# Editing a helical minibinder against a Microbacterium NifU domain protein

The starting design was an 81-residue minibinder that laid two helices against its target, a NIF system FeS cluster assembly NifU C-terminal domain-containing protein from Microbacterium.

Target sequence: MQMMSSLIAEVDAALGGLRTALEAGGYGLSVDDVQPDGTVQLAVTAGSEACEECVMPDDMLVLMAERAISERGLALGGVQLRKDWPGK

Starting binder sequence: SYIANILTNIYITKKLLKLLIKDIKELFEAKKELEEEEGEGEEEIKKKIKKLKRKIKIITLAIIDLLKFIISLIKKIIASQ

On the binder's first helix, Ile12 and Leu16 covered a target helix bearing Met60, Leu63, Met64 and Arg67. On the second, Ile58 sat among the target's Ala21, Leu22, Gly25, Tyr27 and Met56, while Lys51, Arg54 and Lys55 met the target loop and helix around Cys54.

All structures and all effects on binding were computed, not measured. Each variant was made from, and compared with, the best design so far, called the reference. Edited residues always belong to the binder.

## Leucine in place of Ile58, methionine in place of Ala62, lysine in place of Phe69

This variant was predicted to diminish binding sharply. The original second-helix residues had touched the target's Leu22 surroundings, Met64 and Glu71, respectively. No reliable complex emerged, and no single edit could be blamed.

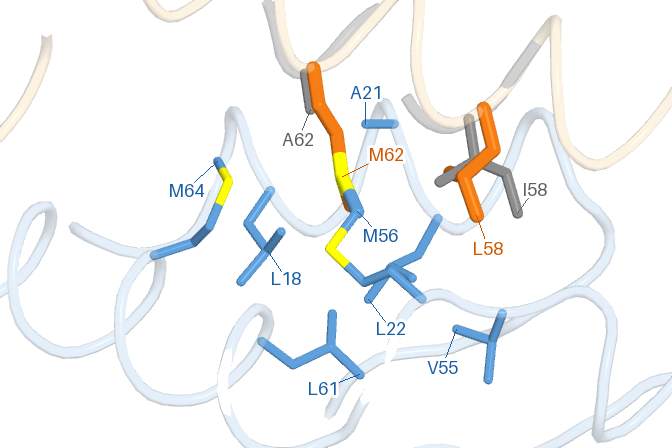
Leucine at 58 and methionine at 62 near target Leu22, Met56 and Met64, with old side chains gray, new ones orange and target residues blue. These views use one predicted model apiece and draw its polar contacts as dashes; the description keeps to bonds found in a majority of the models.

## Glutamine in place of Leu16

Predicted binding fell steeply, leaving no trustworthy pose. Leu16 had rested against the target's Met60 and Met64, a greasy surface that probably offered a polar amide little compensation for shedding water.

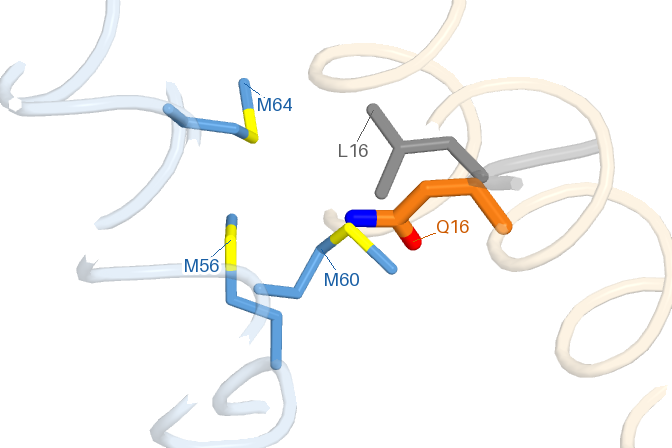
Glutamine at 16 beside target Met56, Met60 and Met64.

## Histidine in place of Asn5

This edit was predicted to boost binding. Early in the first helix, Asn5 had only grazed the target's Glu71, whereas histidine lay against both Ser70 and Glu71. A larger polar ring plausibly suited this edge of the interface. Binder Ile58 also gained contact with target Val55, and the variant became the reference.

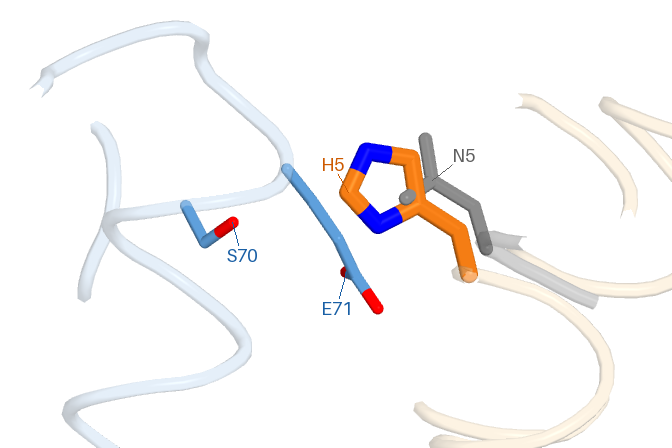
Histidine at 5 beside target Ser70 and Glu71.

## Phenylalanine in place of Asn9

A large loss of binding was predicted, and the binder could not be placed with confidence. Asn9, a turn beyond His5, had hydrogen-bonded to the target's Glu71, which a phenyl ring cannot do.

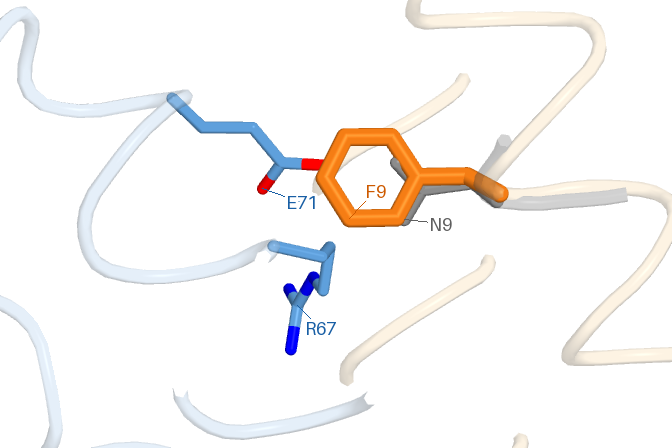
Phenylalanine at 9, laid onto the earlier pose, near target Arg67 and Glu71.

## Leucine in place of Ala62

The larger residue was predicted to diminish binding. Alanine had touched only the target's Met64, while leucine also reached Leu18, Ala21 and Met56. However, binder Leu16 lost target Met64, and binder Lys51 lost its salt bridge to target Glu53. The extra bulk may have displaced neighbouring contacts.

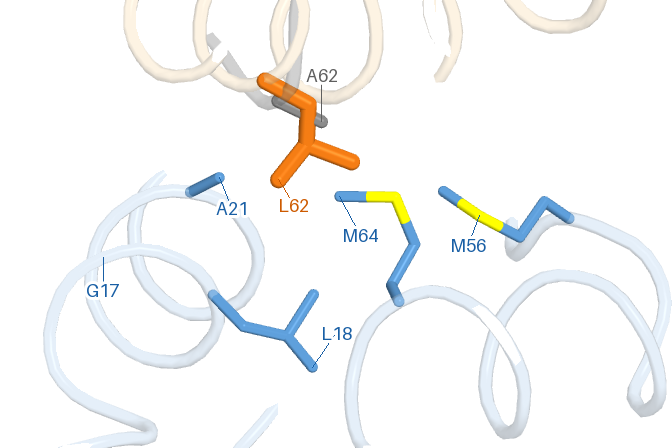
Leucine at 62 among target Leu18, Ala21, Met56 and Met64.

## Methionine in place of Leu19

Predicted binding was essentially unchanged, so the reference stayed. Leu19, on the first helix, had skimmed the target's Met56, Pro57 and Met60. Methionine settled onto Pro57 and Met60, a gain perhaps offset by contacts lost at binder Ile58 and Ala62.

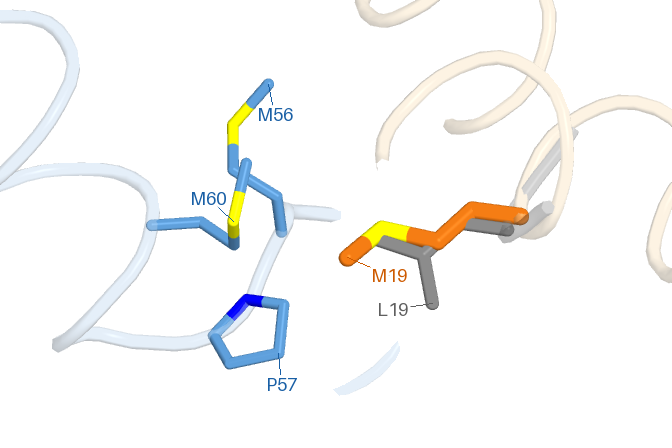
Methionine at 19 near target Met56, Pro57 and Met60.

## Tryptophan in place of Ile12

This variant was expected to diminish binding severely. Ile12 had nestled against the target's Leu63, Met64 and Arg67. With tryptophan there was no credible pose, suggesting too little room for an indole.

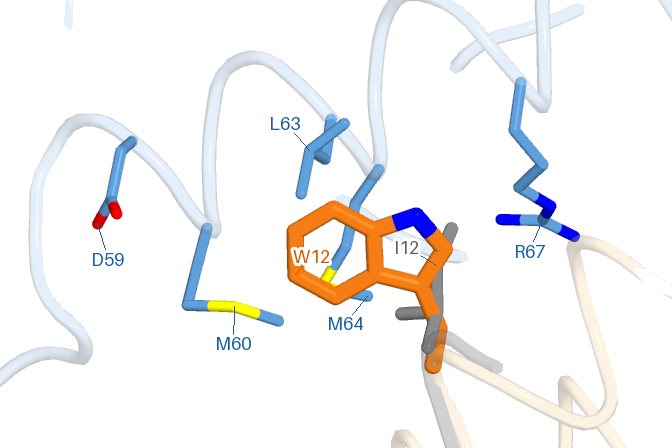
Tryptophan at 12, laid onto the earlier pose, near target Leu63, Met64 and Arg67.

## Glutamine in place of Leu66

Modelled binding declined. Leu66, on the second helix, had leaned on the target's Arg67, while glutamine merely brushed Met64. Binder Asp65 also lost its salt bridge to that arginine. Leucine was probably the better partner for the hydrocarbon part of the arginine side chain.

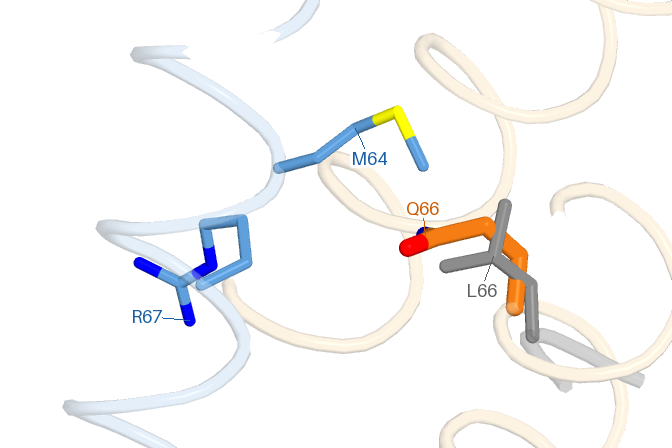
Glutamine at 66 near target Met64 and Arg67.

## Glutamine in place of Ala62

The prediction was a steep drop in binding, without a dependable pose. Alanine had fitted against the target's Met64. Taken with the milder loss from leucine, this suggested a tight, nonpolar site where bulk was costly and polar bulk more so.

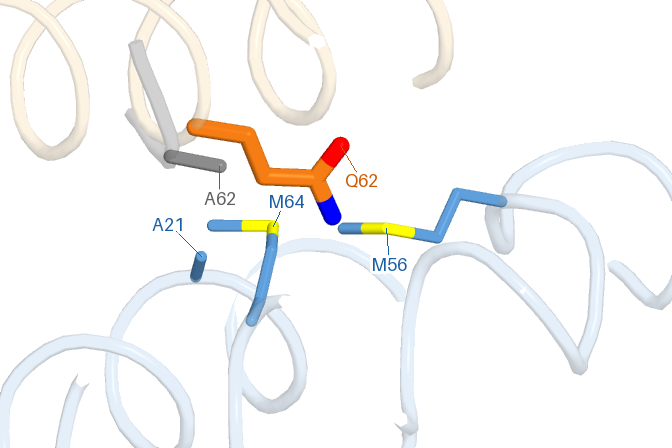
Glutamine at 62 near target Ala21, Met56 and Met64.

## Phenylalanine in place of Lys51, Ile58 and Leu66

Together these edits were predicted to diminish binding greatly. Lys51 had formed a salt bridge with the target's Glu53, Ile58 had filled the patch around Leu22, and Leu66 had met Arg67. No convincing pose remained, and lost charge could not be separated from possible crowding.

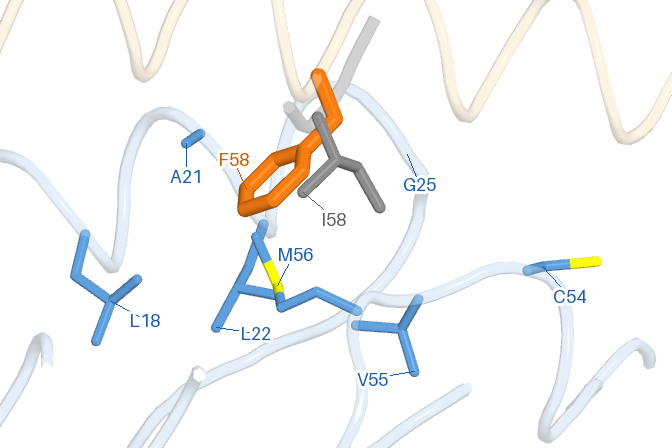
Phenylalanine at 58, laid onto the earlier pose, among target Ala21, Leu22, Val55 and Met56.

## Leucine in place of His5 and Ala62, serine in place of Phe69

Binding was predicted to weaken. Leu5 kept the target's Glu71 but not Ser70, and Ser69 hydrogen-bonded to Glu71 where phenylalanine had rested. Leu62 again reached target Leu18, Ala21 and Met56, while binder Ile58 lost several partners. Leu62 alone had already been unfavorable, so the other edits' effects remained unclear.

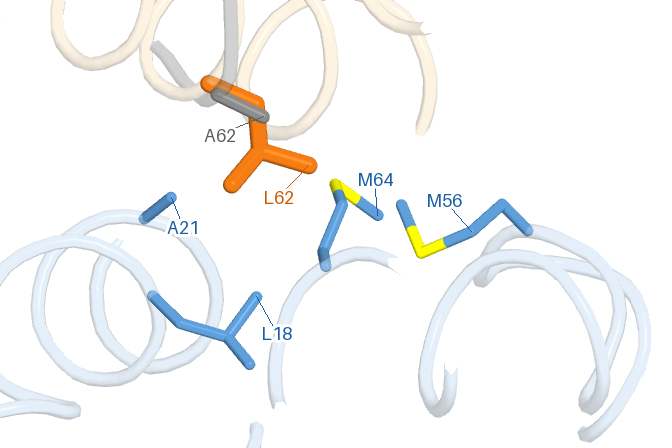
Leucine at 62 beside target Leu18, Ala21, Met56 and Met64.

## Histidine in place of Lys55

This edit was predicted to diminish binding sharply. Histidine touched the target's Cys54 and Val55 just as lysine had, although binder Ile58 slipped away from target Leu22 and Met56. The contacts did not fully explain so large a loss.

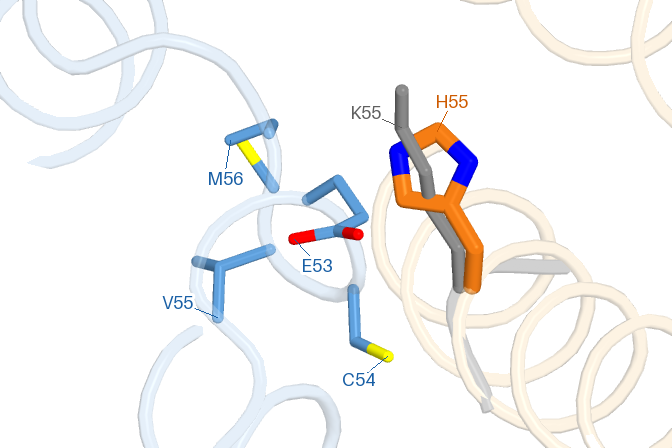
Histidine at 55 beside target Cys54 and Val55.

## Leucine in place of Ile58

Predicted binding dropped heavily. Leucine kept the target's Leu22, Gly25 and Tyr27 and added Ala21, but lost Val55 and Met56. Binder Arg54 also lost target Tyr27 and its hydrogen bond to the Gly25 backbone. Since these side chains are isomers, isoleucine's branching near the backbone probably mattered more than its size.

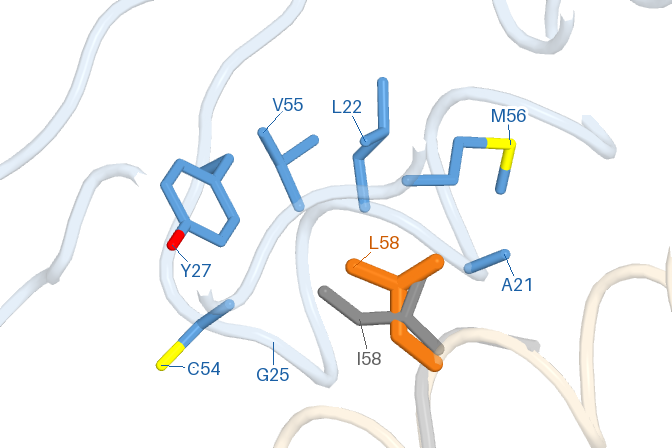
Leucine at 58 among target Leu22, Tyr27, Val55 and Met56.

## Histidine in place of Lys51, valine in place of Leu61, lysine in place of Phe69

This combination was predicted to boost binding and became the reference. His51 kept lysine's packing on the target's Cys51, Glu53 and Cys54, trading the salt bridge for hydrogen bonds to Glu49 and Glu53. Val61 touched target Thr20, Ala21 and Ala24, where leucine had touched only Ala21. Position 69 went from contacting target Glu71 to lying against Arg67, despite their like charges.

Binder Asp65 lost its salt bridge to target Arg67, while binder Asn9 gained a hydrogen bond to it. The hydrogen bonds and broader packing may have helped, but no edit could be credited individually.

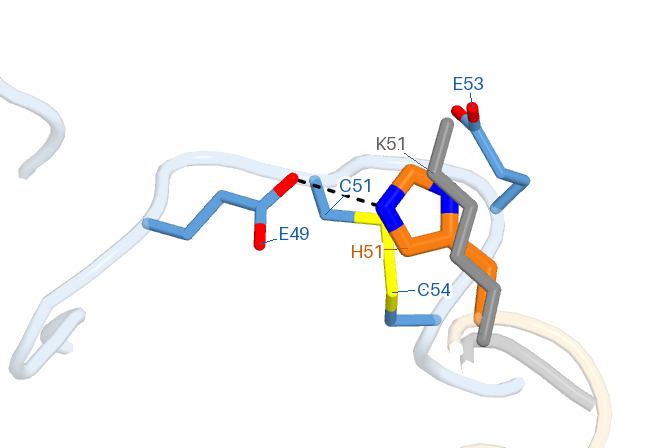
Histidine at 51 beside target Glu49, Cys51, Glu53 and Cys54.

## Phenylalanine in place of Asn9

On the new reference, this edit was predicted to diminish binding, though less drastically than before. The ring lay against the target's Arg67 and Glu71, replacing asparagine's hydrogen bonds to both. Both tests suggested that these charged residues preferred a polar partner.

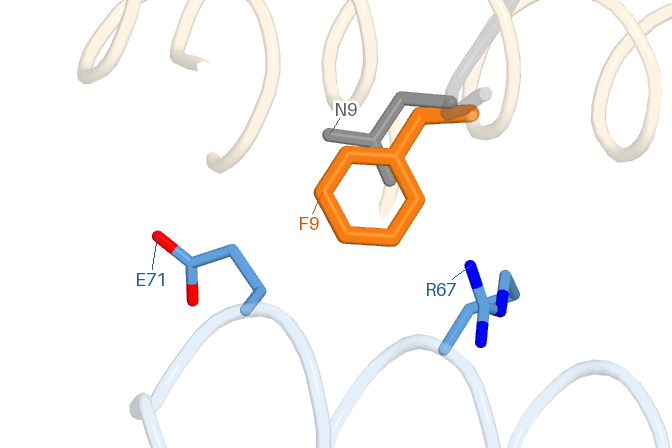
Phenylalanine at 9 beside target Arg67 and Glu71.

## Methionine in place of Arg54, tryptophan in place of Lys55, arginine in place of Lys69

Computed binding fell sharply, with no reliable pose. Arg54 had hydrogen-bonded to the target's Tyr27 and Gly25 backbone and formed a salt bridge with Glu49, a network methionine could not reproduce. Lys55 had covered target Cys54 and Val55, and Lys69 had met Arg67. Any of the edits could have contributed.

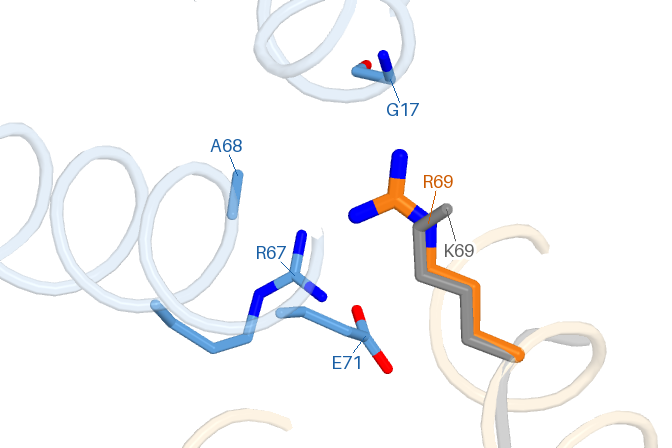
Arginine at 69, laid onto the earlier pose, near target Arg67 and Glu71.

## Methionine in place of Ile12, phenylalanine in place of Leu19, glutamine in place of Arg54

These edits were expected to diminish binding greatly, and no pose could be trusted. Ile12 had touched the target's Leu63 and Arg67, and Leu19 had lain lightly near Pro57. Glutamine lacked the charge and reach of Arg54, a plausible cause that was never tested alone.

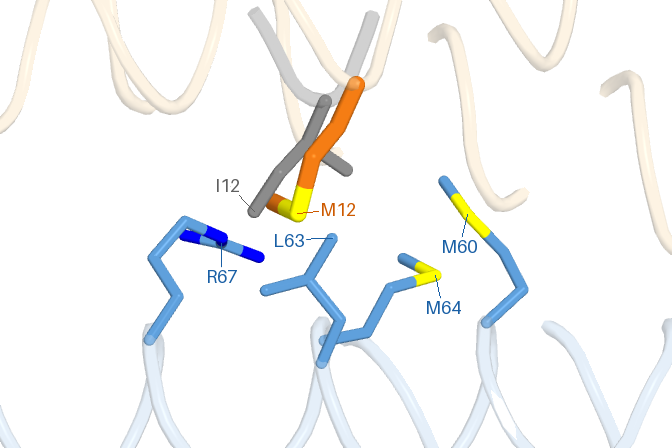
Methionine at 12 near target Met60, Leu63, Met64 and Arg67.

## What the predictions favor

The best design carried histidine in place of Asn5 and Lys51, valine in place of Leu61, and lysine in place of Phe69. It was predicted to bind far better than the start, with a confidently modelled interface.

Final binder sequence: SYIAHILTNIYITKKLLKLLIKDIKELFEAKKELEEEEGEGEEEIKKKIKHLKRKIKIITVAIIDLLKKIISLIKKIIASQ

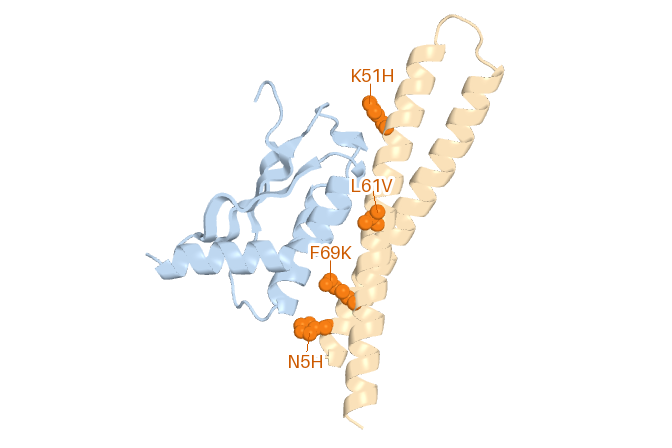
The final complex, with the target pale blue, the binder pale orange and the changed side chains as orange spheres.

The predictions favored a closely fitted nonpolar centre. Binder Ile12 and Leu16 covered the target's Met60, Leu63 and Met64, Ile58 spanned Leu22 to Met56, and Leu66 rested on Arg67. Position 62 did best as a small alanine, while position 19 tolerated methionine.

At the edges, they favored polar side chains: His5 and Asn9 facing the target's Glu71, and Lys55 over its Cys54 and Val55. Support for His51, Val61, Lys69 and keeping Arg54 came only from combined edits.

The changes to avoid were extra bulk at 12 or 62, glutamine at 16, 62 or 66, phenylalanine at 9, histidine at 55, and even the seemingly conservative leucine at 58.